# Nanobody mutations against an Amycolatopsis cutinase family protein

The target was a cutinase family protein from *Amycolatopsis*.

Target sequence: MRKKNIAALLTGLLAITGLSVWTGPAAQAATAPCDGTYSIAVGGWRSHWWDDRFFNVTQHVGYPTDIPNGASTQAGVNELNRLVREQRAACPGQHVKMMGYSMGAAVVHVWVTTNWMSFDNVNAILVADPKRQGPPGADGGTGVFGPAVGAPLAGVDRFFGNVPVKSICTADYVCDTSANPLGYPADHINHYDVDFDGNHHNDSANEQWYNGVWMPW

Starting nanobody, numbered sequentially along the chain: QVQLVESGGGVVQPGRSLRLSCAASGSTFSIIAMGWYRQAPGKQRELVASITTARGTTNYADSVKGRFTISRDNSKNTMYLQMNSLKPEDTAVYYCYALVFSVDDYGILIFSDYWGQGTQVTVSS

Predicted starting complex, target first:
């Protein structure tokens, strides 16, 4: 997992002095401006540091996202949590918008299920969530193939406490196992356009709100 | 990982038959479904036929229903496409395709897909 880059806006390379001044990643890279929404994106398979599908977002979550590198939703949830808690400490009350795709939707899903009581002014967009509970459609893939283990982490569910969540799933086997799994290239990979825009307020008409009553985005 | 190798393509006259094979190797126990895509010159790749691993549920493009039959031999991890009553419009490169899952440390399914190299089917007089 790659850390945020060295604060390249460091004023530390002064041509006159020839000195390099480095600040640690935590001191410079931890915070974004407090104005507006802090939008944070969690990518899917092979995204690792960022997922190119997302644009106009404030922060990407880096975590292991393929089998050879030890794919870990746990690592994704931990890193998402670290980043949003650091941002909240720097910017109390700032709105946080969480966005996840595929494996990353499961990361966001798990984070909300476990943190809703201790984090306010947050909403989530889940694109192609393998933990999506039907109806409509059938459960996402995690409900069919995953064993029943601890309630908030295994299987499928639709419990998000008081956090507004929009789950977007359109004829995609990953999030709706009634769909044709062999449609994966068109239905999952090349399907969700504007749903990846951190600034976009127009979402797909094909999905449901869970526990939400107001949607500024 | 999964590797897919096609065979059985060739040149045939209209009305004749061909049987395509796709041998899967590697981590084949996690294959959810297999199928055949085809791509004719200047056209988009299209799903022709599919079969699921668990229930053996098949699906066919309308253009091949009644002429093509997909099947799977679980003991050999091999999928077949029996193509009968071939027409010139069936001329294309045929690709074996598989969707595979794995499970991560929180029990979340991770999906990945795999493509074969393609085999040419040409139907001409």
């Amino acid at each position: 997992m790659r850390k945020k880059n060295i604060a390249a806006l460091l004023t530390g390379l002064l041509a006159i002095t020839g000195l390099s001044v480095w600040t640690g990643p935590a001191a410079q890279a931890a915070t974004a401006p407090c104005d507006g929404t802090y939008s944070i994106a969690v990518g899917g398979w092979r995204s690792h540091w960022w997922d190119d599908r997302f644009f106009n977002v404030t922060q990407h979550v880096g975590y292991p996202t393929d089998i050879p590198n030890g794919a870990s939703t746990q690592a994704g949830v931990n890193e998402l949590n670290r980043l949003v808690r650091e941002q909240r400490a720097a910017c109390p009350g700032q709105h946080v918008k969480m966005m996840g795709y595929s494996m990353g939707a499961a990361v966001v899903h798990v984070w909300v299920t476990t943190n809703w009581m201790s984090f306010d002014n947050v909403n989530a967009i889940l694109v192609a969530d393998p933990k999506r509970q039907g109806p409509p459609g059938a459960d996402g893939g995690t409900g069919v193939f995953g064993p029943a283990v601890g309630a908030p982490l295994a299987g499928v569910d639709r419990f998000f406490g008081n956090v507004p969540v929009k789950s977007i799933c359109t004829a995609d086997y990953v999030c709706d196992t009634s769909a044709n799994p062999l449609g994966y290239p068109a239905d999952h990979i090349n399907h969700y356009d504007v749903d990846f825009d951190g600034n976009h307020h127009n979402d797909s008409a094909n999905e449901q709100w869970y526990n939400g009553v107001w949607m500024p985005w | 990982q999964v590797q897919l190798v096609e065979s059985g393509g060739g040149v045939v006259q209209p009305g004749r038959s061909l049987r395509l094979s796709c041998a899967a190797s590697g981590s084949t126990f996690s294959i959810i479904a297999m199928g055949w895509y085809r791509q004719a010159p200047g056209k988009q790749r299209e799903l022709v036929a599919s079969i699921t691993t668990a229930r053996g549920t098949t699906n066919y493009a309308d253009s091949v229903k009644g002429r093509f039959t997909i099947s799977r031999d679980n003991s050999k991890n091999t999928m077949y496409l029996q193509m009968n009553s071939l027409k010139p419009e069936d001329t294309a490169v045929y690709y074996c395709y598989a969707l595979v899952f794995s499970v991560d440390d929180y029990g979340i399914l991770i999906f990945s897909d795999y493509w074969g190299q393609g085999t040419q089917v040409t139907v001409s007089s």

All structures and binding outcomes here were computed predictions, with no laboratory measurement behind them.

## 1. Asp105His/Asp113Leu

In the binder's CDR3 loop, Asp105 hydrogen-bonded to target Ser72 and the backbone of Thr73 and Gln74, while Asp113 rested against target Tyr184. With the starting design as the baseline, Asp105His/Asp113Leu sharply lowered predicted affinity. The candidate could not be placed reliably, so its contacts were unknown. Histidine may have been a poor substitute for a small carboxylate beside the target backbone.

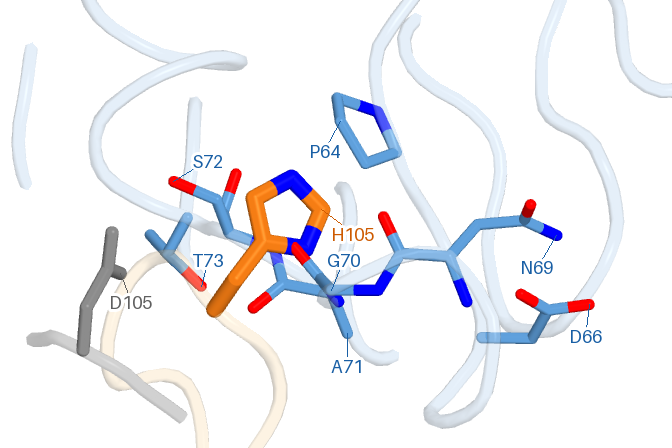
Asp105His laid onto the baseline pose near target Ser72 and Thr73, with the old side chain gray, the new one orange and target residues blue. These views use one predicted model apiece and draw its polar contacts as dashes; the description keeps to bonds found in a majority of the models.

## 2. Ser50Gly/Thr52Val

In CDR2, Ser50 lay against target Leu182, and Thr52 only grazed target Pro181. Ser50Gly/Thr52Val was predicted to make the nanobody bind better, and it became the baseline. Val52 settled against Pro181, while Gly50 kept only slight contact with Leu182. Exchanging threonine's hydroxyl for a methyl probably suited this nonpolar patch, although neither mutation was tried alone.

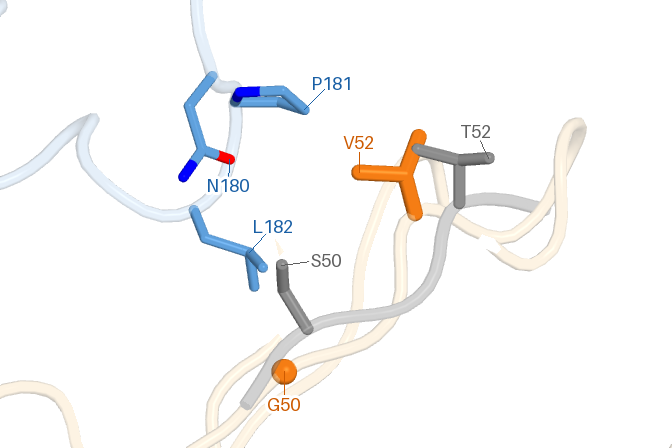
Ser50Gly/Thr52Val beside target Asn180, Pro181 and Leu182.

## 3. Tyr97Arg/Leu99Ile

At the start of CDR3, Tyr97 touched target Pro185, and Leu99 touched target Pro181 and Tyr184. The modelled interaction with the Tyr97Arg/Leu99Ile candidate suffered badly. No dependable pose emerged. A charge beside proline and altered branching at position 99 could each have disturbed the hydrophobic fit.

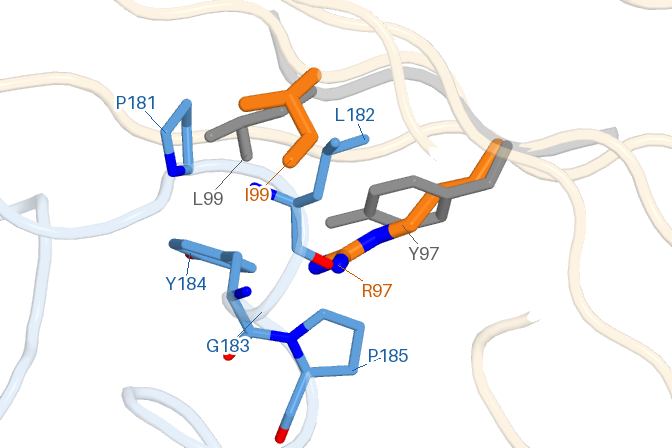
Tyr97Arg/Leu99Ile laid onto the baseline pose near target Pro181, Tyr184 and Pro185.

## 4. Asp104Leu/Leu109Phe

Asp104 in CDR3 hydrogen-bonded to the side chain and backbone of target Thr73. Binder Leu109 contacted target Gly141, Thr142 and Phe145, and its backbone bonded to Thr142. Asp104Leu/Leu109Phe weakened predicted binding. Leu104 found no lasting partner, and Phe109 met target Ala106, Pro130, Thr142 and Leu153 without the backbone bond. Binder Asp105 also released target Ser72. The new nonpolar contacts apparently could not repay the lost hydrogen bonds.

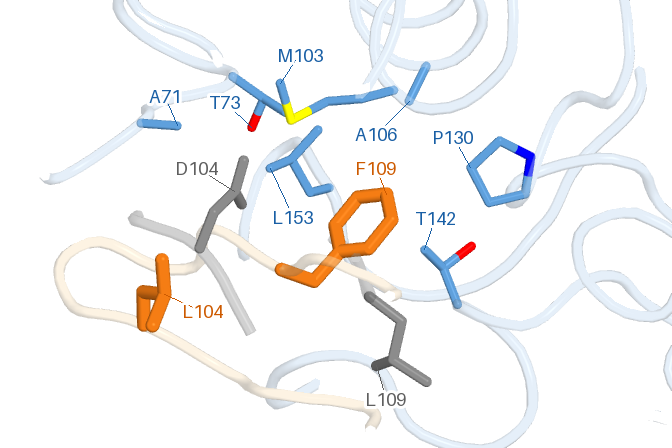
Asp104Leu/Leu109Phe with target Thr73, Ala106, Pro130, Thr142 and Leu153.

## 5. Tyr97Asn/Ile108Asn

Binder Tyr97 leaned on target Pro185, while Ile108 in CDR3 sat among target Thr73, Ala106 and Lys131. Relative to the baseline, Tyr97Asn/Ile108Asn greatly lowered computed affinity. The complex was too uncertain to read, but short, polar asparagines probably removed useful hydrophobic surface at one or both sites.

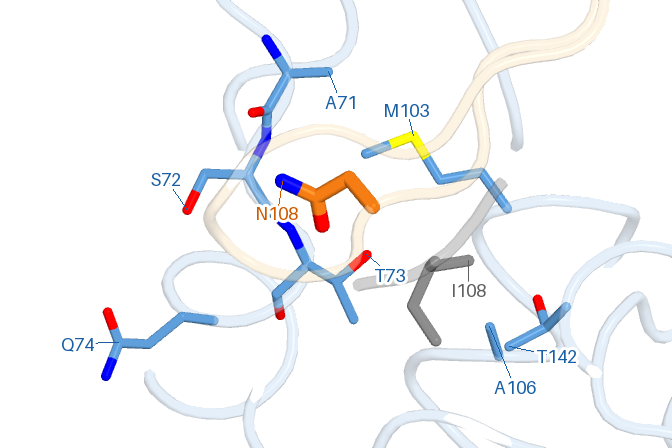
Ile108Asn laid onto the baseline pose near target Thr73, Met103 and Ala106.

## 6. Gly107Thr/Ile108Leu

Gly107 in CDR3 brushed target Thr142, Gly146, Ala151 and Ala154, and its neighbor Ile108 contacted target Thr73, Ala106 and Lys131. Gly107Thr/Ile108Leu was predicted to make the nanobody bind far worse. The pose shifted, with Thr107 against target Ala151 and Leu108 against target Gly70, Thr73 and Leu153. Binder Asp104 and Asp105 lost their hydrogen bonds to Thr73 and Ser72, respectively. Added bulk or changed branching may have displaced the loop.

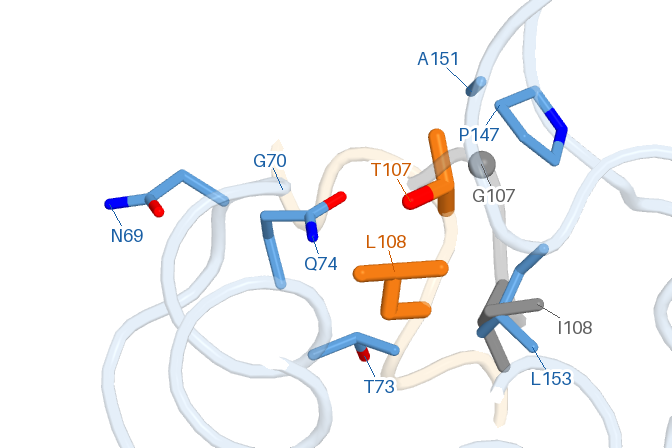
Gly107Thr/Ile108Leu with target Gly70, Thr73, Ala151 and Leu153.

## 7. Gly50Phe/Ile108Gln

Binder Gly50 skimmed target Leu182, and Ile108 lay against target Thr73, Ala106 and Lys131. The predicted interaction with the Gly50Phe/Ile108Gln candidate suffered severely. No trustworthy arrangement was found. The ring may have crowded Leu182, or position 108 may again have tolerated an amide poorly.

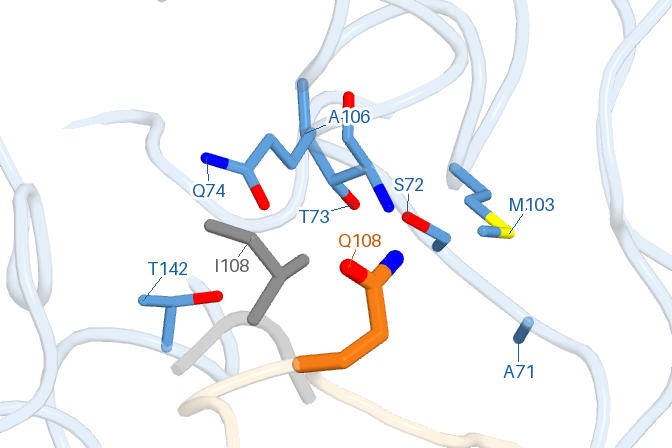
Ile108Gln laid onto the baseline pose near target Thr73, Met103 and Ala106.

## 8. Ile51Leu/Gly107Ala

Ile51 in CDR2 made only glancing contact with target Leu182, as did Gly107 with target Thr142, Gly146, Ala151 and Ala154. Ile51Leu/Gly107Ala weakened modelled binding. Leu51 stayed peripheral, while Ala107 pressed against target Ala148, Ala151 and Ala154. Despite some new contacts elsewhere, binder Asp104 lost its bond to the target Thr73 backbone and Asp105 lost target Ser72. Even a methyl at position 107 may have unsettled these aspartates.

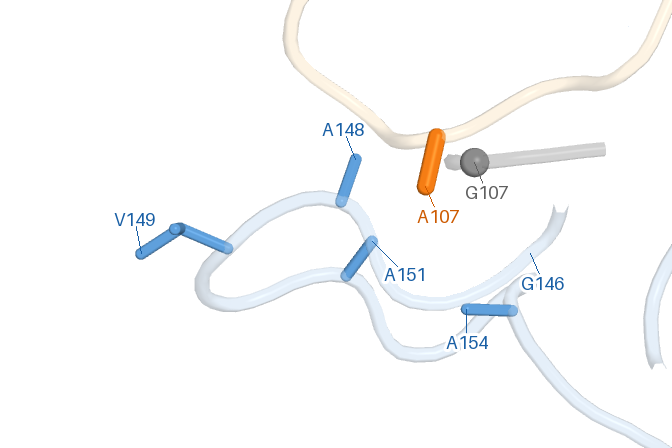
Gly107Ala beside target Ala148, Ala151 and Ala154.

## 9. Ile51Leu/Leu109Val

Binder Ile51 scarcely reached target Leu182. Leu109 contacted target Gly141, Thr142 and Phe145, with a backbone hydrogen bond to Thr142. Against the baseline, Ile51Leu/Leu109Val raised predicted affinity, and both mutations were carried forward.

Val109 kept all of leucine's contacts, and Leu51 remained marginal. Elsewhere, binder Val52 gained target Leu182, Phe111 gained target Phe145, and Arg55 bonded to the target Ala179 backbone. The smaller valine may have let the binder seat more closely, though a contribution from Leu51 could not be excluded.

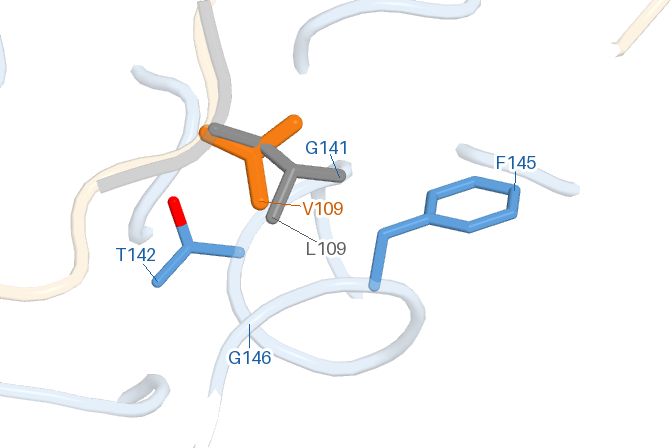
Leu109Val beside target Gly141, Thr142 and Phe145.

## 10. Val103Leu/Phe111Tyr

In CDR3, Val103 touched target Pro147. Phe111 nestled among target Gly141, Phe145, Tyr173, Val174 and Tyr184, its backbone bonded to Tyr184. Val103Leu/Phe111Tyr was predicted to make the nanobody bind worse. Leu103 moved to target Gly146, Tyr111 lost Gly141, Phe145 and the backbone bond, and binder Asp105 lost target Ser72. The added hydroxyl may have fitted poorly in this largely nonpolar pocket.

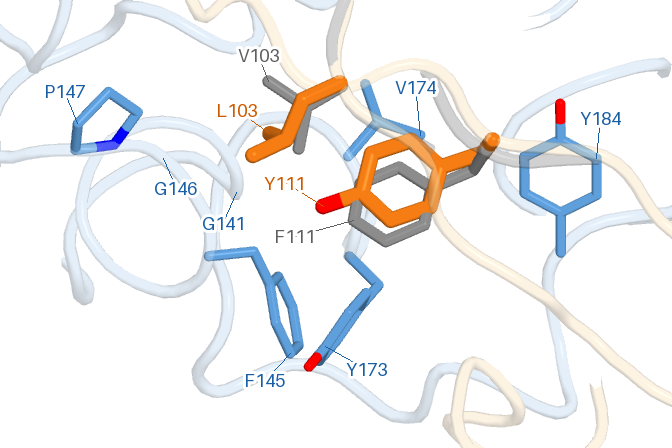
Val103Leu/Phe111Tyr with target Phe145, Gly146, Pro147, Tyr173 and Tyr184.

## 11. Ser102Leu/Val109Gln

The binder's Ser102, in CDR3, had no consistent partner, whereas Val109 engaged target Gly141, Thr142 and Phe145. The computed interaction with the Ser102Leu/Val109Gln candidate suffered greatly. Leu102 reached target Pro68. Gln109 bonded to the Phe145 backbone but gave up Gly141 and the hydrogen bond to Thr142. Framework residues Tyr37 and Leu47 lost target Pro185 and Leu182, respectively, suggesting that the longer side chains disturbed the wider fit.

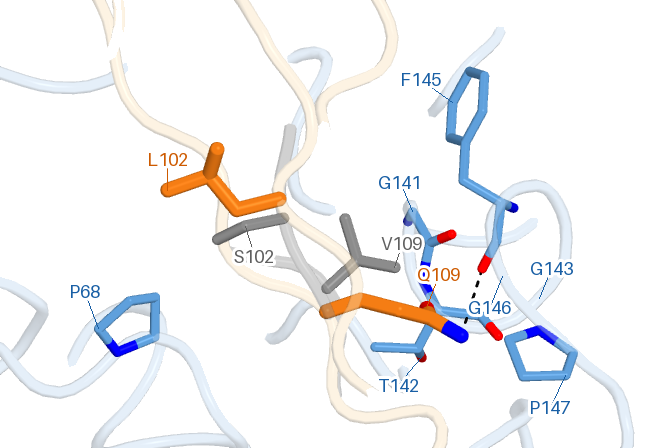
Ser102Leu/Val109Gln with target Pro68, Thr142 and Phe145.

## 12. Arg55Ile/Asp105Gln

Arg55 in CDR2 hydrogen-bonded to the target Ala179 backbone, and Asp105 to target Ser72 and the backbone of Thr73 and Gln74. Arg55Ile/Asp105Gln weakened predicted binding. Ile55 made no stable contact, and Gln105 merely brushed target Gly70, Gln74 and Ala151. Longer and uncharged, glutamine probably could not reproduce aspartate's bonding geometry, and losing the arginine may have added to the cost.

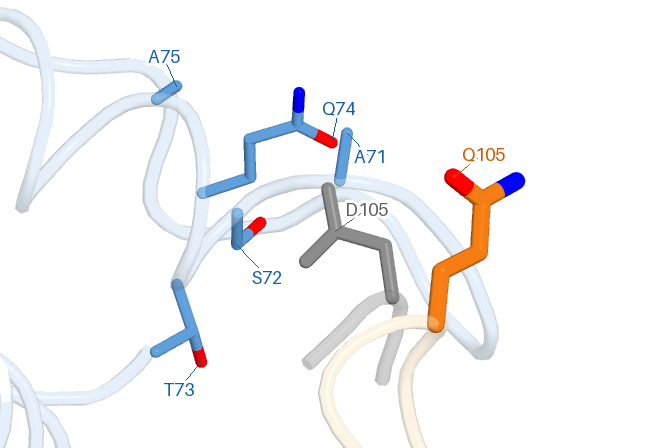
Asp105Gln beside target Ser72, Thr73 and Gln74.

## 13. Phe111Asp/Ser112Asp

Binder Phe111 occupied the pocket lined by target Phe145, Tyr173, Val174 and Tyr184, and Ser112 touched target Trp45. Compared with the baseline, Phe111Asp/Ser112Asp lowered predicted affinity. Asp111 hydrogen-bonded to the target's Ser102, Tyr184 and His188, while Asp112 bonded to target Trp45 and formed a salt bridge with Arg46. These gains probably did not offset the missing ring, the cost of stripping water from carboxylates, and bonds lost by binder Arg55, Asp104 and Asp105.

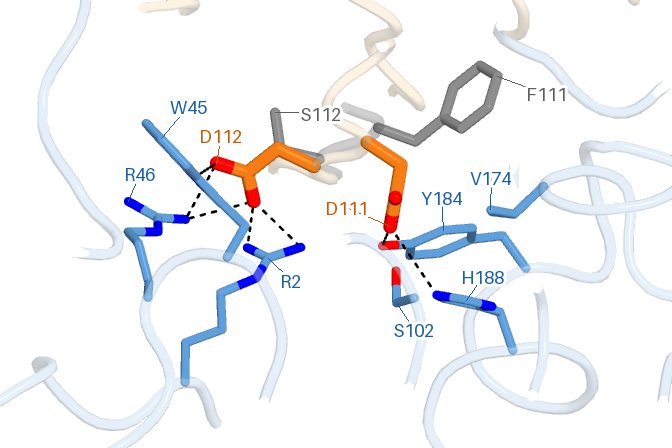
Phe111Asp/Ser112Asp with target Trp45, Arg46, Ser102, Tyr184 and His188.

## 14. Leu99Ile/Asp113Asn

Binder Leu99 and Asp113 both lay against target Tyr184, and Leu99 also met target Pro181. Leu99Ile/Asp113Asn was predicted to make the nanobody bind much worse. Ile99 exchanged Pro181 for target Leu182, and Asn113 moved to target Pro185. New hydrogen bonds appeared elsewhere, but binder Tyr37, Leu47 and Arg55 lost contacts. Although chemically conservative, the pair seemed to alter how the binder sat on this helix.

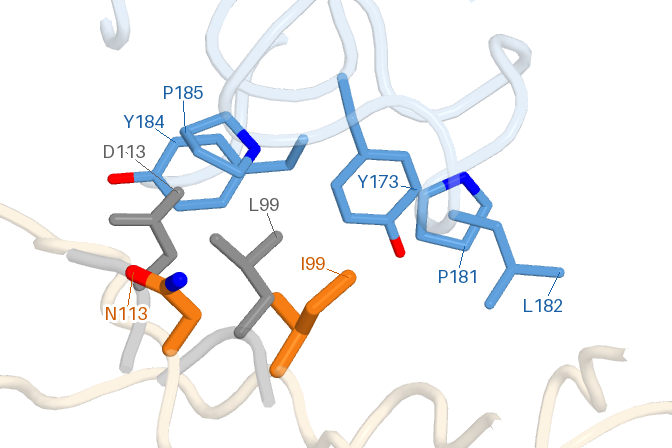
Leu99Ile/Asp113Asn with target Pro181, Leu182, Tyr184 and Pro185.

## 15. Phe101Leu/Phe111Val

The CDR3 rings Phe101 and Phe111 both touched target Phe145, with Phe111 also reaching target Gly141, Tyr173, Val174 and Tyr184. Phe101Leu/Phe111Val greatly weakened computed binding. Leu101 retained Phe145, but Val111 kept only Val174 and Tyr184, including the backbone bond. Valine probably left the pocket underfilled, although the two mutations' effects could not be separated.

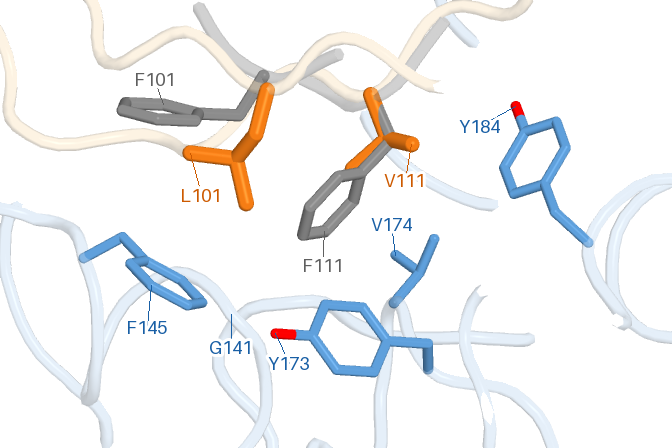
Phe101Leu/Phe111Val with target Phe145, Tyr173, Val174 and Tyr184.

## 16. Asp104Tyr/Asp105Lys

Together, binder Asp104 and Asp105 hydrogen-bonded along target Ser72, Thr73 and Gln74. Relative to the baseline, Asp104Tyr/Asp105Lys lowered modelled affinity. Tyr104 lay along target Pro68, Asn69 and Gly70, and Lys105 touched Gly70. Binder Tyr106 gained a backbone bond to target Ala154 but lost target Val77. The larger residues apparently could not replace the aspartates' polar network.

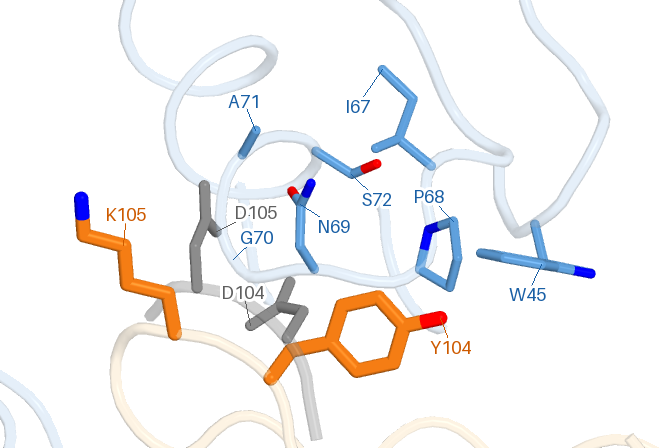
Asp104Tyr/Asp105Lys with target Pro68, Asn69, Gly70 and Ser72.

## 17. Ile32Val/Val52Ile

Ile32 in CDR1 contacted target Phe145 and Tyr173, and Val52 contacted target Pro181 and Leu182. The predicted interaction with the Ile32Val/Val52Ile candidate was essentially unaffected, and the baseline stayed. Val32 kept its partners and added Pro181. Ile52 lost Leu182, which binder Tyr97 picked up, and Arg55 lost its bond to target Ala179. Small gains and losses probably cancelled.

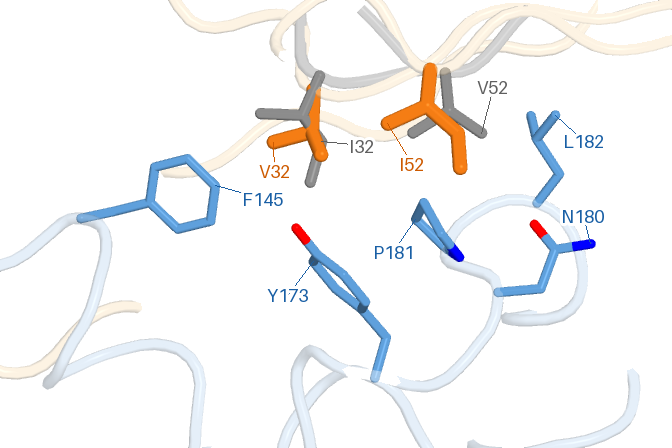
Ile32Val/Val52Ile with target Phe145, Tyr173, Pro181 and Leu182.

## The final design and the target's preferences

The best design was candidate 9, carrying Ser50Gly/Ile51Leu/Thr52Val/Leu109Val. It was predicted to bind far better than the starting nanobody, with a confidently modelled interface.

Final sequence: QVQLVESGGGVVQPGRSLRLSCAASGSTFSIIAMGWYRQAPGKQRELVAGLVTARGTTNYADSVKGRFTISRDNSKNTMYLQMNSLKPEDTAVYYCYALVFSVDDYGIVIFSDYWGQGTQVTVSS

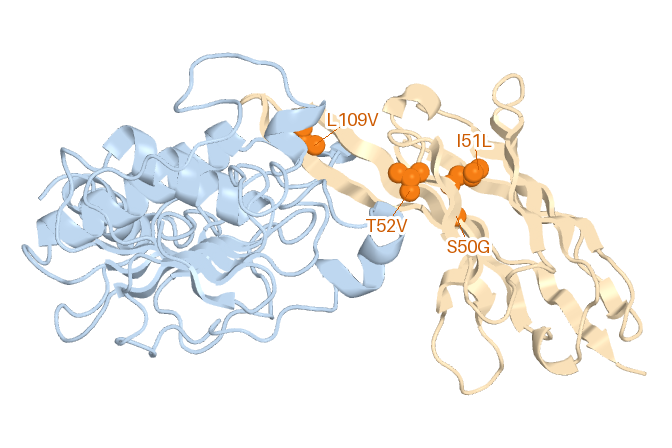
The final complex, with the target pale blue, the binder pale orange and side chains that differ from the start as orange spheres.

Because mutations came in pairs, preferences at single positions remained inferences. CDR3 carried most of the interface. There the predictions favored aspartates at 104 and 105 to bond with target Ser72 through Gln74, glycine at 107 where room seemed scarce, and isoleucine at 108. They also favored compact valine at 109 against target Thr142 and Phe145, and phenylalanine at 111 in the aromatic pocket. Binder Tyr106 and Ile110 contributed contacts but were never varied.

Around target Pro181 through Pro185, the predictions favored a largely nonpolar binder surface: glycine at 50 with valine or isoleucine at 52, and Tyr97 and Leu99 left intact, along with Asp113 beside target Tyr184. They disfavored candidates with added bulk at 107 or 109, amides at 108 or 109, or a smaller or more polar residue at 111. Candidates that broke the hydrogen bonds of Asp104 or Asp105 were consistently predicted to bind worse, even when they gained contacts elsewhere.